The target is phage protein U from Bacillota, or possibly one domain of it, with the sequence: MAKVGSFGDIVFEVSEKKTLTFANFERKGSARWSDHEILNYKPISEFIGSSLEELSFTILLKAELGVNPLKELERLRKMRDTGKVAPLIIGERPVSENQWSIQQLSESYKTIDDQGNVLSAEVNLGLKEYYAKKMVT

The starting minibinder has the sequence: SELEEVEAIIERLERRMERLERKMEENANDSAEGLYYGLNFQMAQQRYERAMALREEIIAELEAQQ

Predicted structure:
Amino acid sequence: MAKVGSFGDIVFEVSEKKTLTFANFERKGSARWSDHEILNYKPISEFIGSSLEELSFTILLKAELGVNPLKELERLRKMRDTGKVAPLIIGERPVSENQWSIQQLSESYKTIDDQGNVLSAEVNLGLKEYYAKKMVT
Amino acid sequence: SELEEVEAIIERLERRMERLERKMEENANDSAEGLYYGLNFQMAQQRYERAMALREEIIAELEAQQ
């Protein structure tokens, strides 16, 4: 069976590994990270642990996974437009302990049946990490 | 020191990125695992770049105080 992931309640198939191969190939093809000298300063108070990350990757919404690609795309657009956050899970494993919001969303319909029903859609997601801390105000 | 702390973080991120690269290779034929490790590599890479920039800032501050 194809491996699946989810963003909130939206189930998707993991895209072709070309995107992951480019990231992996670039890191593996470099020498171990350059020993660049780093100059420029500011006092340090919230380094590393407070930085929010951005992810960019491609997913497939396929009807054969029990989802309606158009309906799920509408859900994704609504999440983007309302700033909703959700966990990101790949193969039963959360990508991080934090939730994510959609910053960028682009779609391409890949397969349509003879009645005009979209059977699969490719979606490029740009996500921004959101720390799910308890709000006090 | 703050410089020693950042350099320790950089070393940990370098080791993590190496492990994630190996995991991506080991799982090249498993789309879900490949994507999982690739996304985590992307996150570690971004944190590494921030840590390197922060190291620069600390060094510059120390040199300005001499």
């Amino acid at each position: 069976m194809a491996k699946v992931g989810s963003f909130g309640d939206i189930v998707f198939e993991v895209s072709e590994k070309k995107t992951l191969t480019f990231a992996n190939f670039e890191r593996k093809g470099s020498a171990r990270w350059s020993d660049h000298e780093i100059l420029n300063y500011k006092p340090i108070s919230e380094f590393i642990g407070s930085s929010l990350e951005e992810l960019s990757f491609t997913i497939l919404l396929k009807a054969e996974l029990g989802v309606n690609p158009l309906k799920e795309l509408e859900r994704l657009r609504k999440m983007r437009d309302t700033g909703k956050v959700a966990p990101l899970i790949i193969g039963e494993r959360p990508v991080s302990e934090n939730q994510w919001s959609i910053q960028q969303l682009s779609e391409s319909y890949k397969t349509i049946d003879d009645q005009g029903n979209v059977l699969s859609a490719e979606v490029n997601l740009g996500l921004k990490e959101y720390y799910a801390k308890k709000m006090v105000t | 020191s703050e410089l020693e702390e950042v350099e320790a973080i950089i070393e940990r991120l370098e080791r993590r990125m190496e492990r994630l690269e190996r995991k991506m290779e080991e799982n090249a034929n498993d789309s879900a695992e490949g994507l999982y490790y690739g996304l985590n590599f992307q996150m570690a890479q971004q944190r590494y770049e921030r840590a390197m920039a922060l190291r620069e800032e600390i060094i510059a501050e120390l040199e300005a105080q001499q």

All structures and effects on binding described here are a prediction model's best guesses, and none has been measured.

The starting binder is the first template, and the first design introduces E2Q into helix 1, where the glutamate makes no lasting contact with the target. In simulations of the complex, the variant is predicted to bind far less favorably than the template. The model cannot place it reliably, and the contacts do not explain why removing this charge costs so much. The mutation is dropped.

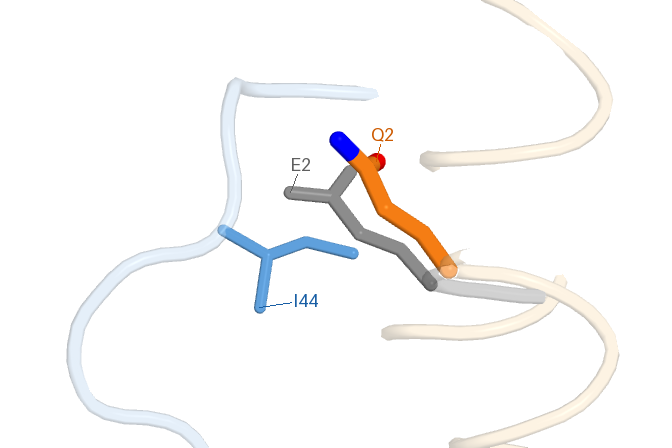
E2Q near target I44, overlaid on the template's pose, with the old side chain in gray, the new one in orange and target residues in blue. Dashes in these pictures mark polar contacts in a single prediction; the text counts only contacts that most of the models share.

The next design carries F41Y in helix 2, at a phenylalanine that has no steady partner on the target. The resulting complex is likely much looser than the template's. No dependable binding arrangement emerges to show what the added hydroxyl does, and the binder keeps F41.

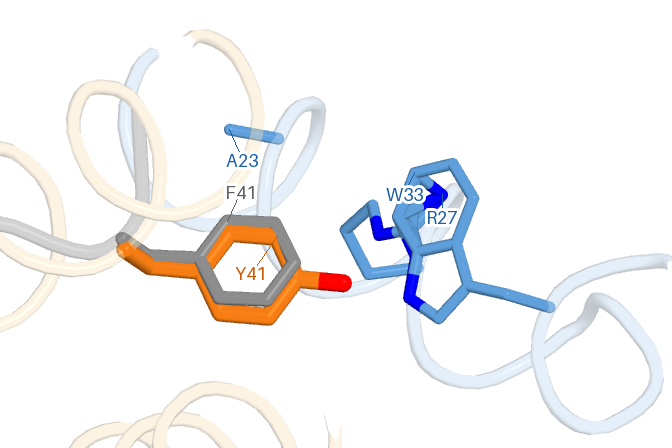
F41Y overlaid on the template's pose, with target A23, R27 and W33.

N29D alters the loop between the binder's helices, where the asparagine also lacks a stable target contact. Introducing it sharply lowers the predicted affinity. The binder's position becomes uncertain, for reasons the contacts do not reveal, and the template stands.

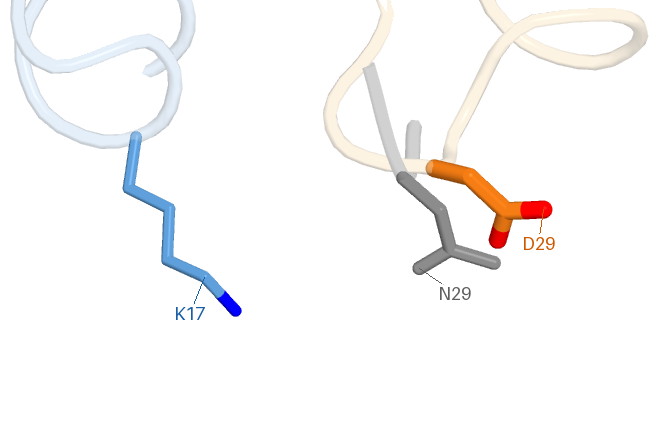
N29D beside target K17.

A60E replaces an alanine near the end of helix 2 that does not regularly touch the target. It is likely an improvement. The glutamate makes no steady contact either, but the binder shifts, bringing its L54 and I58 against target Y41. Any benefit therefore seems indirect, perhaps arising from how the helix sits. This design becomes the template.

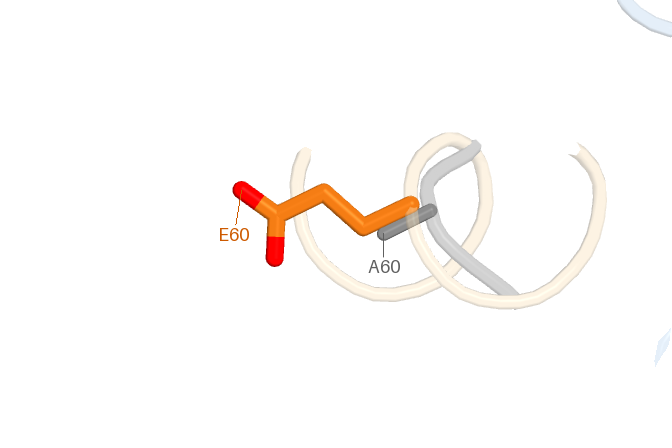
A60E with the old binder overlaid on the new pose, and no target residue close enough to be drawn.

E2D + L35G + R50K + E63T changes both helices. In the template, E2 rests on target I44, L35 nestles among target V14, F57 and I90, and R50 lies against target S51, hydrogen-bonding to it and forming a salt bridge with target E53. E63 has no regular partner. The variant is computed to bind far less favorably than the template and finds no reliable pose. Glycine removes a hydrophobic side chain and tends to destabilize helices, making L35G a plausible cause, though its effect is not isolated. None of these mutations is kept.

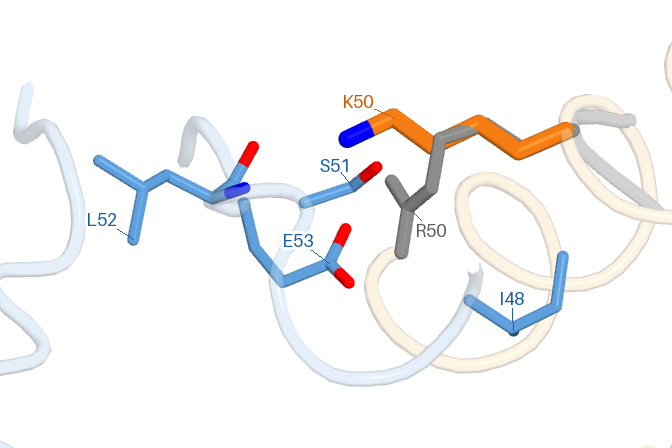
R50K overlaid on the template's pose, with target I48, S51, L52 and E53.

A32E lengthens a residue near the start of helix 2 that only grazes target K3, V14 and I90. The complex is likely about as tight as the template's. The glutamate lies against target G91 and hydrogen-bonds to its backbone, while the binder moves and its Y37 loses a hydrogen bond to target R93. The gain and loss may roughly cancel, and the template is unchanged.

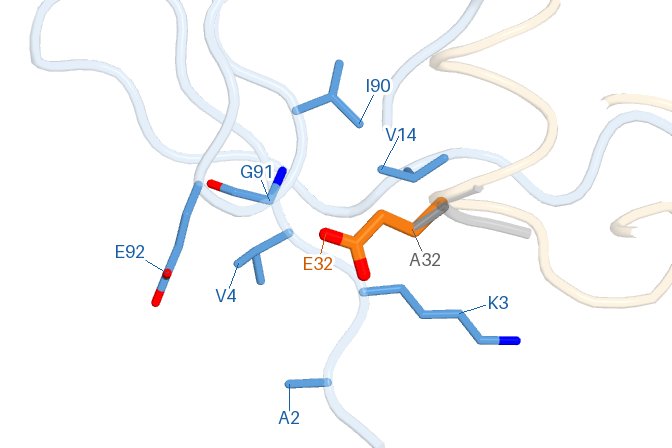
A32E among target K3, V14, I90, G91 and their neighbors.

E61L replaces a glutamate late in helix 2 that leans on target Y41 and hydrogen-bonds to it. Introducing the leucine raises the predicted affinity, although it has no steady target contact of its own. The binder repositions so that its I9 meets target S45, its M43 meets target V95, and its Q42 switches its hydrogen bond from the backbone of target E54 to that of S56. Binder Y37 loses its bond to target R93, and binder L54 leaves target Y41. Releasing Y41 may let the helices settle better elsewhere. This design becomes the template.

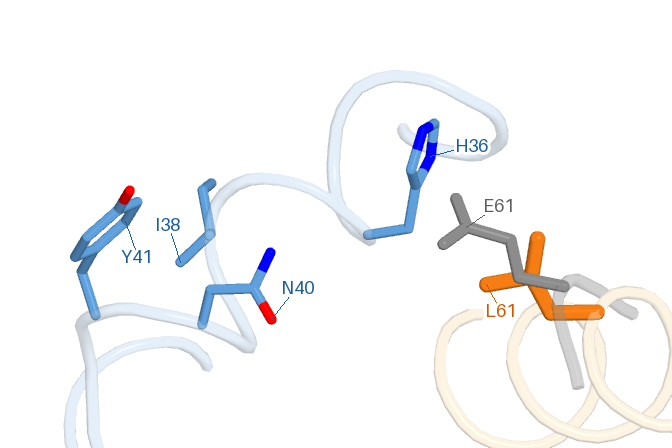
E61L with target H36, I38, N40 and Y41.

The next design combines V6Y + A28M + D30W + Q46R. Binder V6 sits against target I44, the loop residues A28 and D30 brush target K18, and Q46 lies along target E53 and E54, hydrogen-bonding to the E54 backbone. The combination is likely a major setback, and the model cannot settle on a placement. Every replacement is bulkier, so crowding is possible, but no single mutation can be blamed. All are discarded.

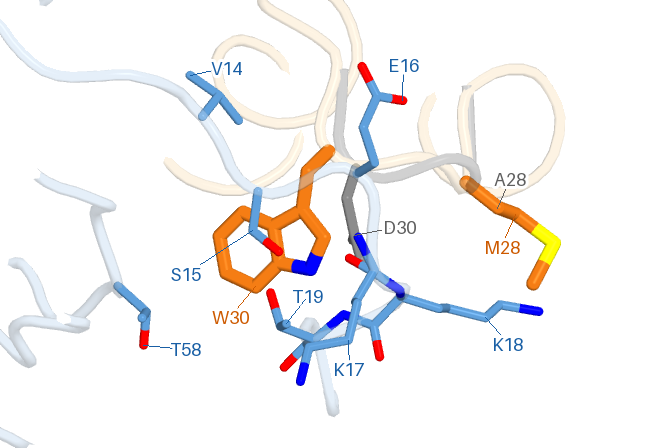
D30W and A28M overlaid on the template's pose, near target V14 through T19 and T58.

R50H tests a helix 2 arginine that rests on target S51, hydrogen-bonds to it and to the backbone of target I48, and pairs with target E53. In simulations, the variant is predicted to bind less favorably than the template. Histidine preserves only the packing against S51, although binder R47 gains a hydrogen bond to the backbone of target G49. Shorter and mostly uncharged, histidine probably cannot reproduce arginine's polar network. R50 stays.

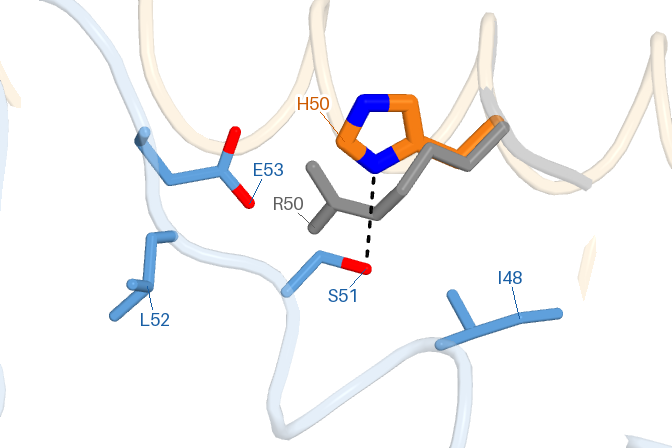
R50H with target I48, S51, L52 and E53.

In L13Y + G34L + R47K + E49N, the main contact at stake belongs to binder R47, which lies on target I48 and G49 and forms a salt bridge with target E53. L13 has no steady partner, G34 grazes target L20, and E49 grazes target F25. The new complex is likely tighter than the template's. K47 keeps the salt bridge, packs against G49 and E53, and hydrogen-bonds to the target's S51 side chain and the G49 and S51 backbones. Y13 lightly touches I48 and G49, L34 still only skims L20, and N49 makes no stable contact. Binder R50 and L54 give up, respectively, a hydrogen bond and packing with target I48.

The compact lysine tip may suit this cluster of oxygen atoms, and leucine favors a helix more than glycine does, but the contributions cannot be separated. All four mutations enter the template.

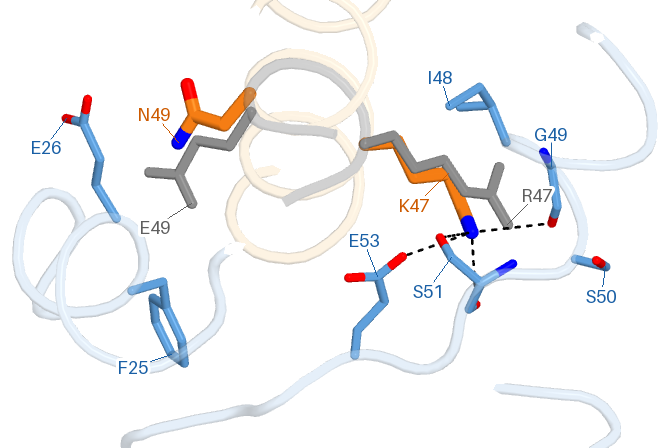
R47K and E49N with target F25, E26, I48 through S51, and E53.

E33K + R50Y + E57H + L61I falls entirely within helix 2. Binder E33 forms a salt bridge with target R93, R50 engages target I48, S51 and E53, and E57 rests on target W33 and hydrogen-bonds to its backbone, while L61 has no regular partner. Introducing the set greatly lowers the predicted affinity and leaves the pose unresolved. Placing a positive charge near R93 and removing one near E53 could both contribute. The template is retained.

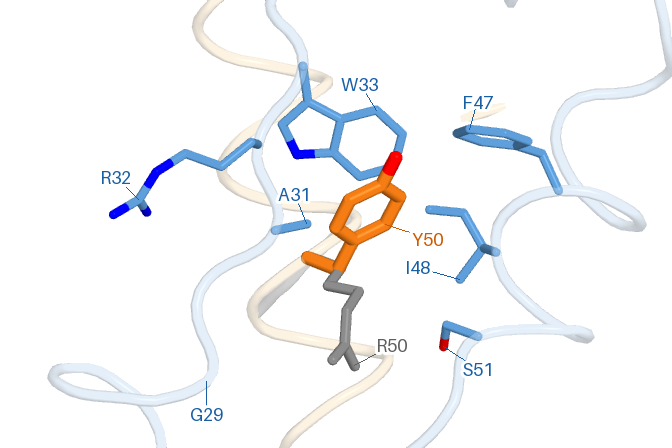
R50Y overlaid on the template's pose, with target W33, F47, I48, S51 and nearby residues.

R50K, now on its own, replaces the arginine that packs against target I48 and S51, hydrogen-bonds to S51 and pairs with E53. It is likely a setback. The lysine lies against target W33, F47 and S51 without either polar interaction, and binder Q46 loses contact with target F25. Together with the histidine result, this suggests that position 50 depends on arginine's reach and branched hydrogen-bonding group, with charge alone being insufficient. The arginine is kept.

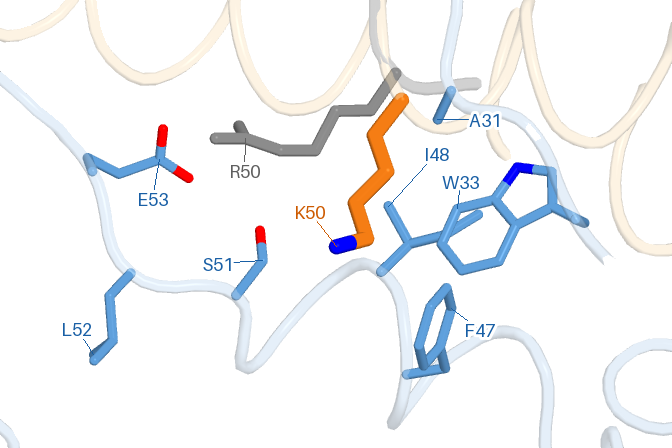
R50K with target A31, W33, F47, I48, S51, L52 and E53.

L35K + Y37Q + N40K + Q42L alters the first half of helix 2. Binder L35 sits among target V14, L20, F57 and I90, while Y37 and N40 skim target R93 and V95, respectively. Q42 rests on target F25 and hydrogen-bonds to the backbone of target S56. The variant is expected to bind far less favorably than the template, and the simulations yield no trustworthy pose. A charge in the hydrophobic patch and the loss of the Q42 amide are both plausible causes, and the set is dropped.

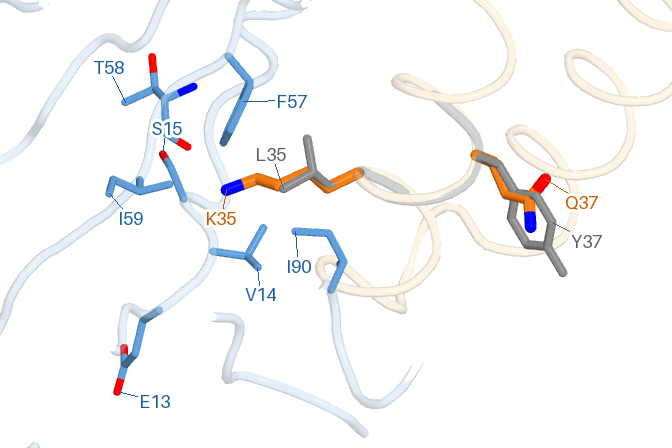
L35K and Y37Q overlaid on the template's pose, with target V14, F57, I90 and their neighbors.

Q42V changes only the glutamine that contacts target F25 and the S56 backbone. The complex is likely looser than the template's. Valine touches target L55 but cannot make the hydrogen bond, and binder L39, M43 and Q46 lose packing with target I90, V95 and E54, respectively. By bonding to an exposed strand backbone, glutamine may hold this stretch of helix in register. It remains in the template.

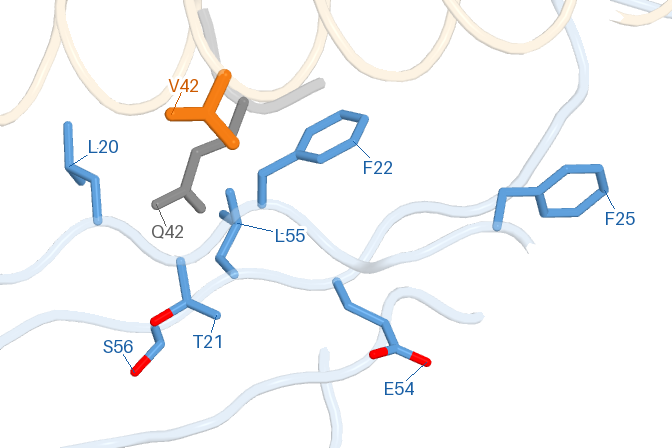
Q42V with target L20 through F22, F25, and E54 through S56.

E33Q + L35F + N40L + E57Q involves the binder's salt bridge from E33 to target R93, the L35 contact with the hydrophobic patch, the light touch of N40 on target V95, and the E57 interaction with target W33. Introducing these mutations lowers the predicted affinity. Q33 keeps a hydrogen bond to R93 without the charge pairing, F35 meets the same residues as leucine did, L40 still grazes V95, and Q57 moves to target D35. Binder S31 and Q42 gain contacts with target E16 and L55, while binder M43 and L54 leave target V95 and W33. Weaker polar anchoring may explain the result, though the larger ring could also matter. The template stands.

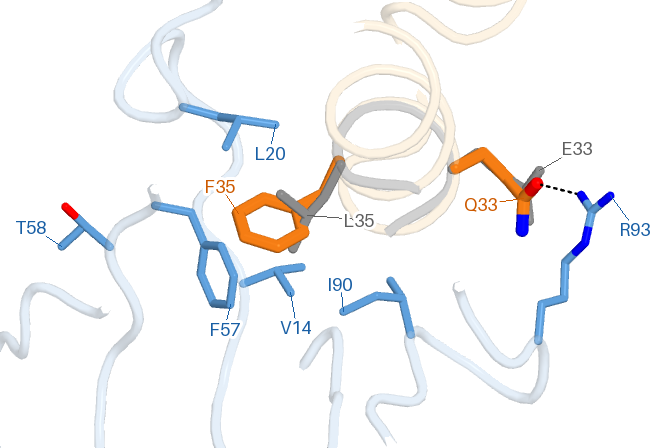
L35F and E33Q with target V14, L20, F57, T58, I90 and R93.

E5W + I9Y + S31V + Q46K spans both helices. Binder E5 touches target I44, I9 covers target I44, S45 and I48, and S31 rests on target V14. Q46 contacts target F25, E53 and E54, hydrogen-bonding to the E54 backbone. The combination is likely a major setback. W5 spreads over I44, S45 and I48, but Y9 retains only I48, V31 skims target V4 and V14, and K46 merely brushes E53 and E54. As the binder shifts, its Q42 trades target F25 for L55, its Q45 bonds to the backbone of target E26, its A53 meets target W33, and its L39 and M43 both leave target V95. The aromatic residues may displace the helices while lysine forfeits a backbone anchor, although neither effect is isolated. The mutations are discarded.

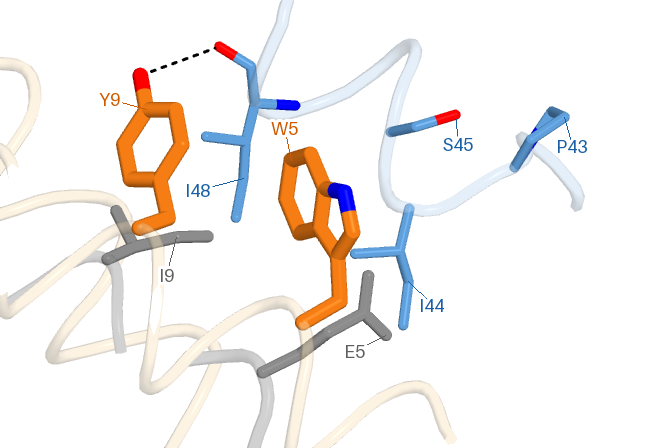
E5W and I9Y with target P43, I44, S45 and I48.

The best design overall carries L13Y + G34L + R47K + E49N + A60E + E61L and is predicted to bind far better than the starting binder, with a confidently modelled interface. Its sequence is: SELEEVEAIIERYERRMERLERKMEENANDSAELLYYGLNFQMAQQKYNRAMALREEIIELLEAQQ

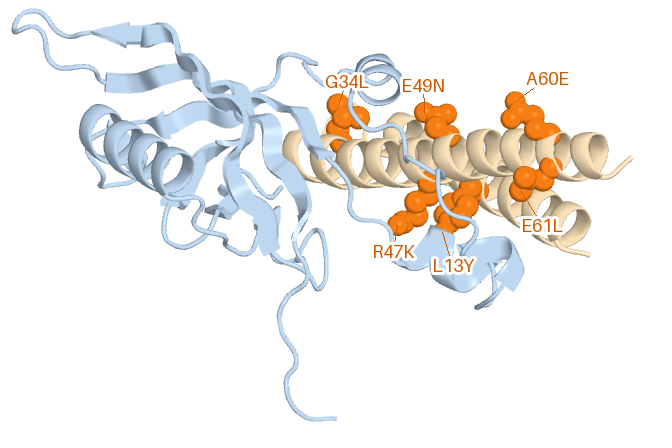
The whole final complex, with the target in pale blue, the binder in pale orange and side chains that differ from the start as orange spheres.

The predictions favor a binder whose second helix combines hydrophobic packing with precisely placed polar groups. Binder L35, Y36, L39 and M43 cover the target surface formed by V14, L20, L55, F57, I90, V95 and W100. Glutamines at binder positions 42 and 46 bond to the backbone of target S56 and E54, while lysine at 47 and arginine at 50 engage target S51 and E53. Glutamates at binder positions 33 and 57 secure target R93 and W33. On helix 1, E2, E5, V6 and I9 gather around target I44.

The clearest changes to avoid are replacing R50, even with lysine, and exchanging Q42 for valine. Evidence from combined mutations also argues, less firmly, against glycine or a charge at position 35, loss of the acids at 33 and 57, basic residues at 46, and large aromatics facing target I44. Residues without steady contacts also deserve care, since the predictions favor E60 and L61 and strongly disfavor the seemingly mild E2Q, N29D and F41Y.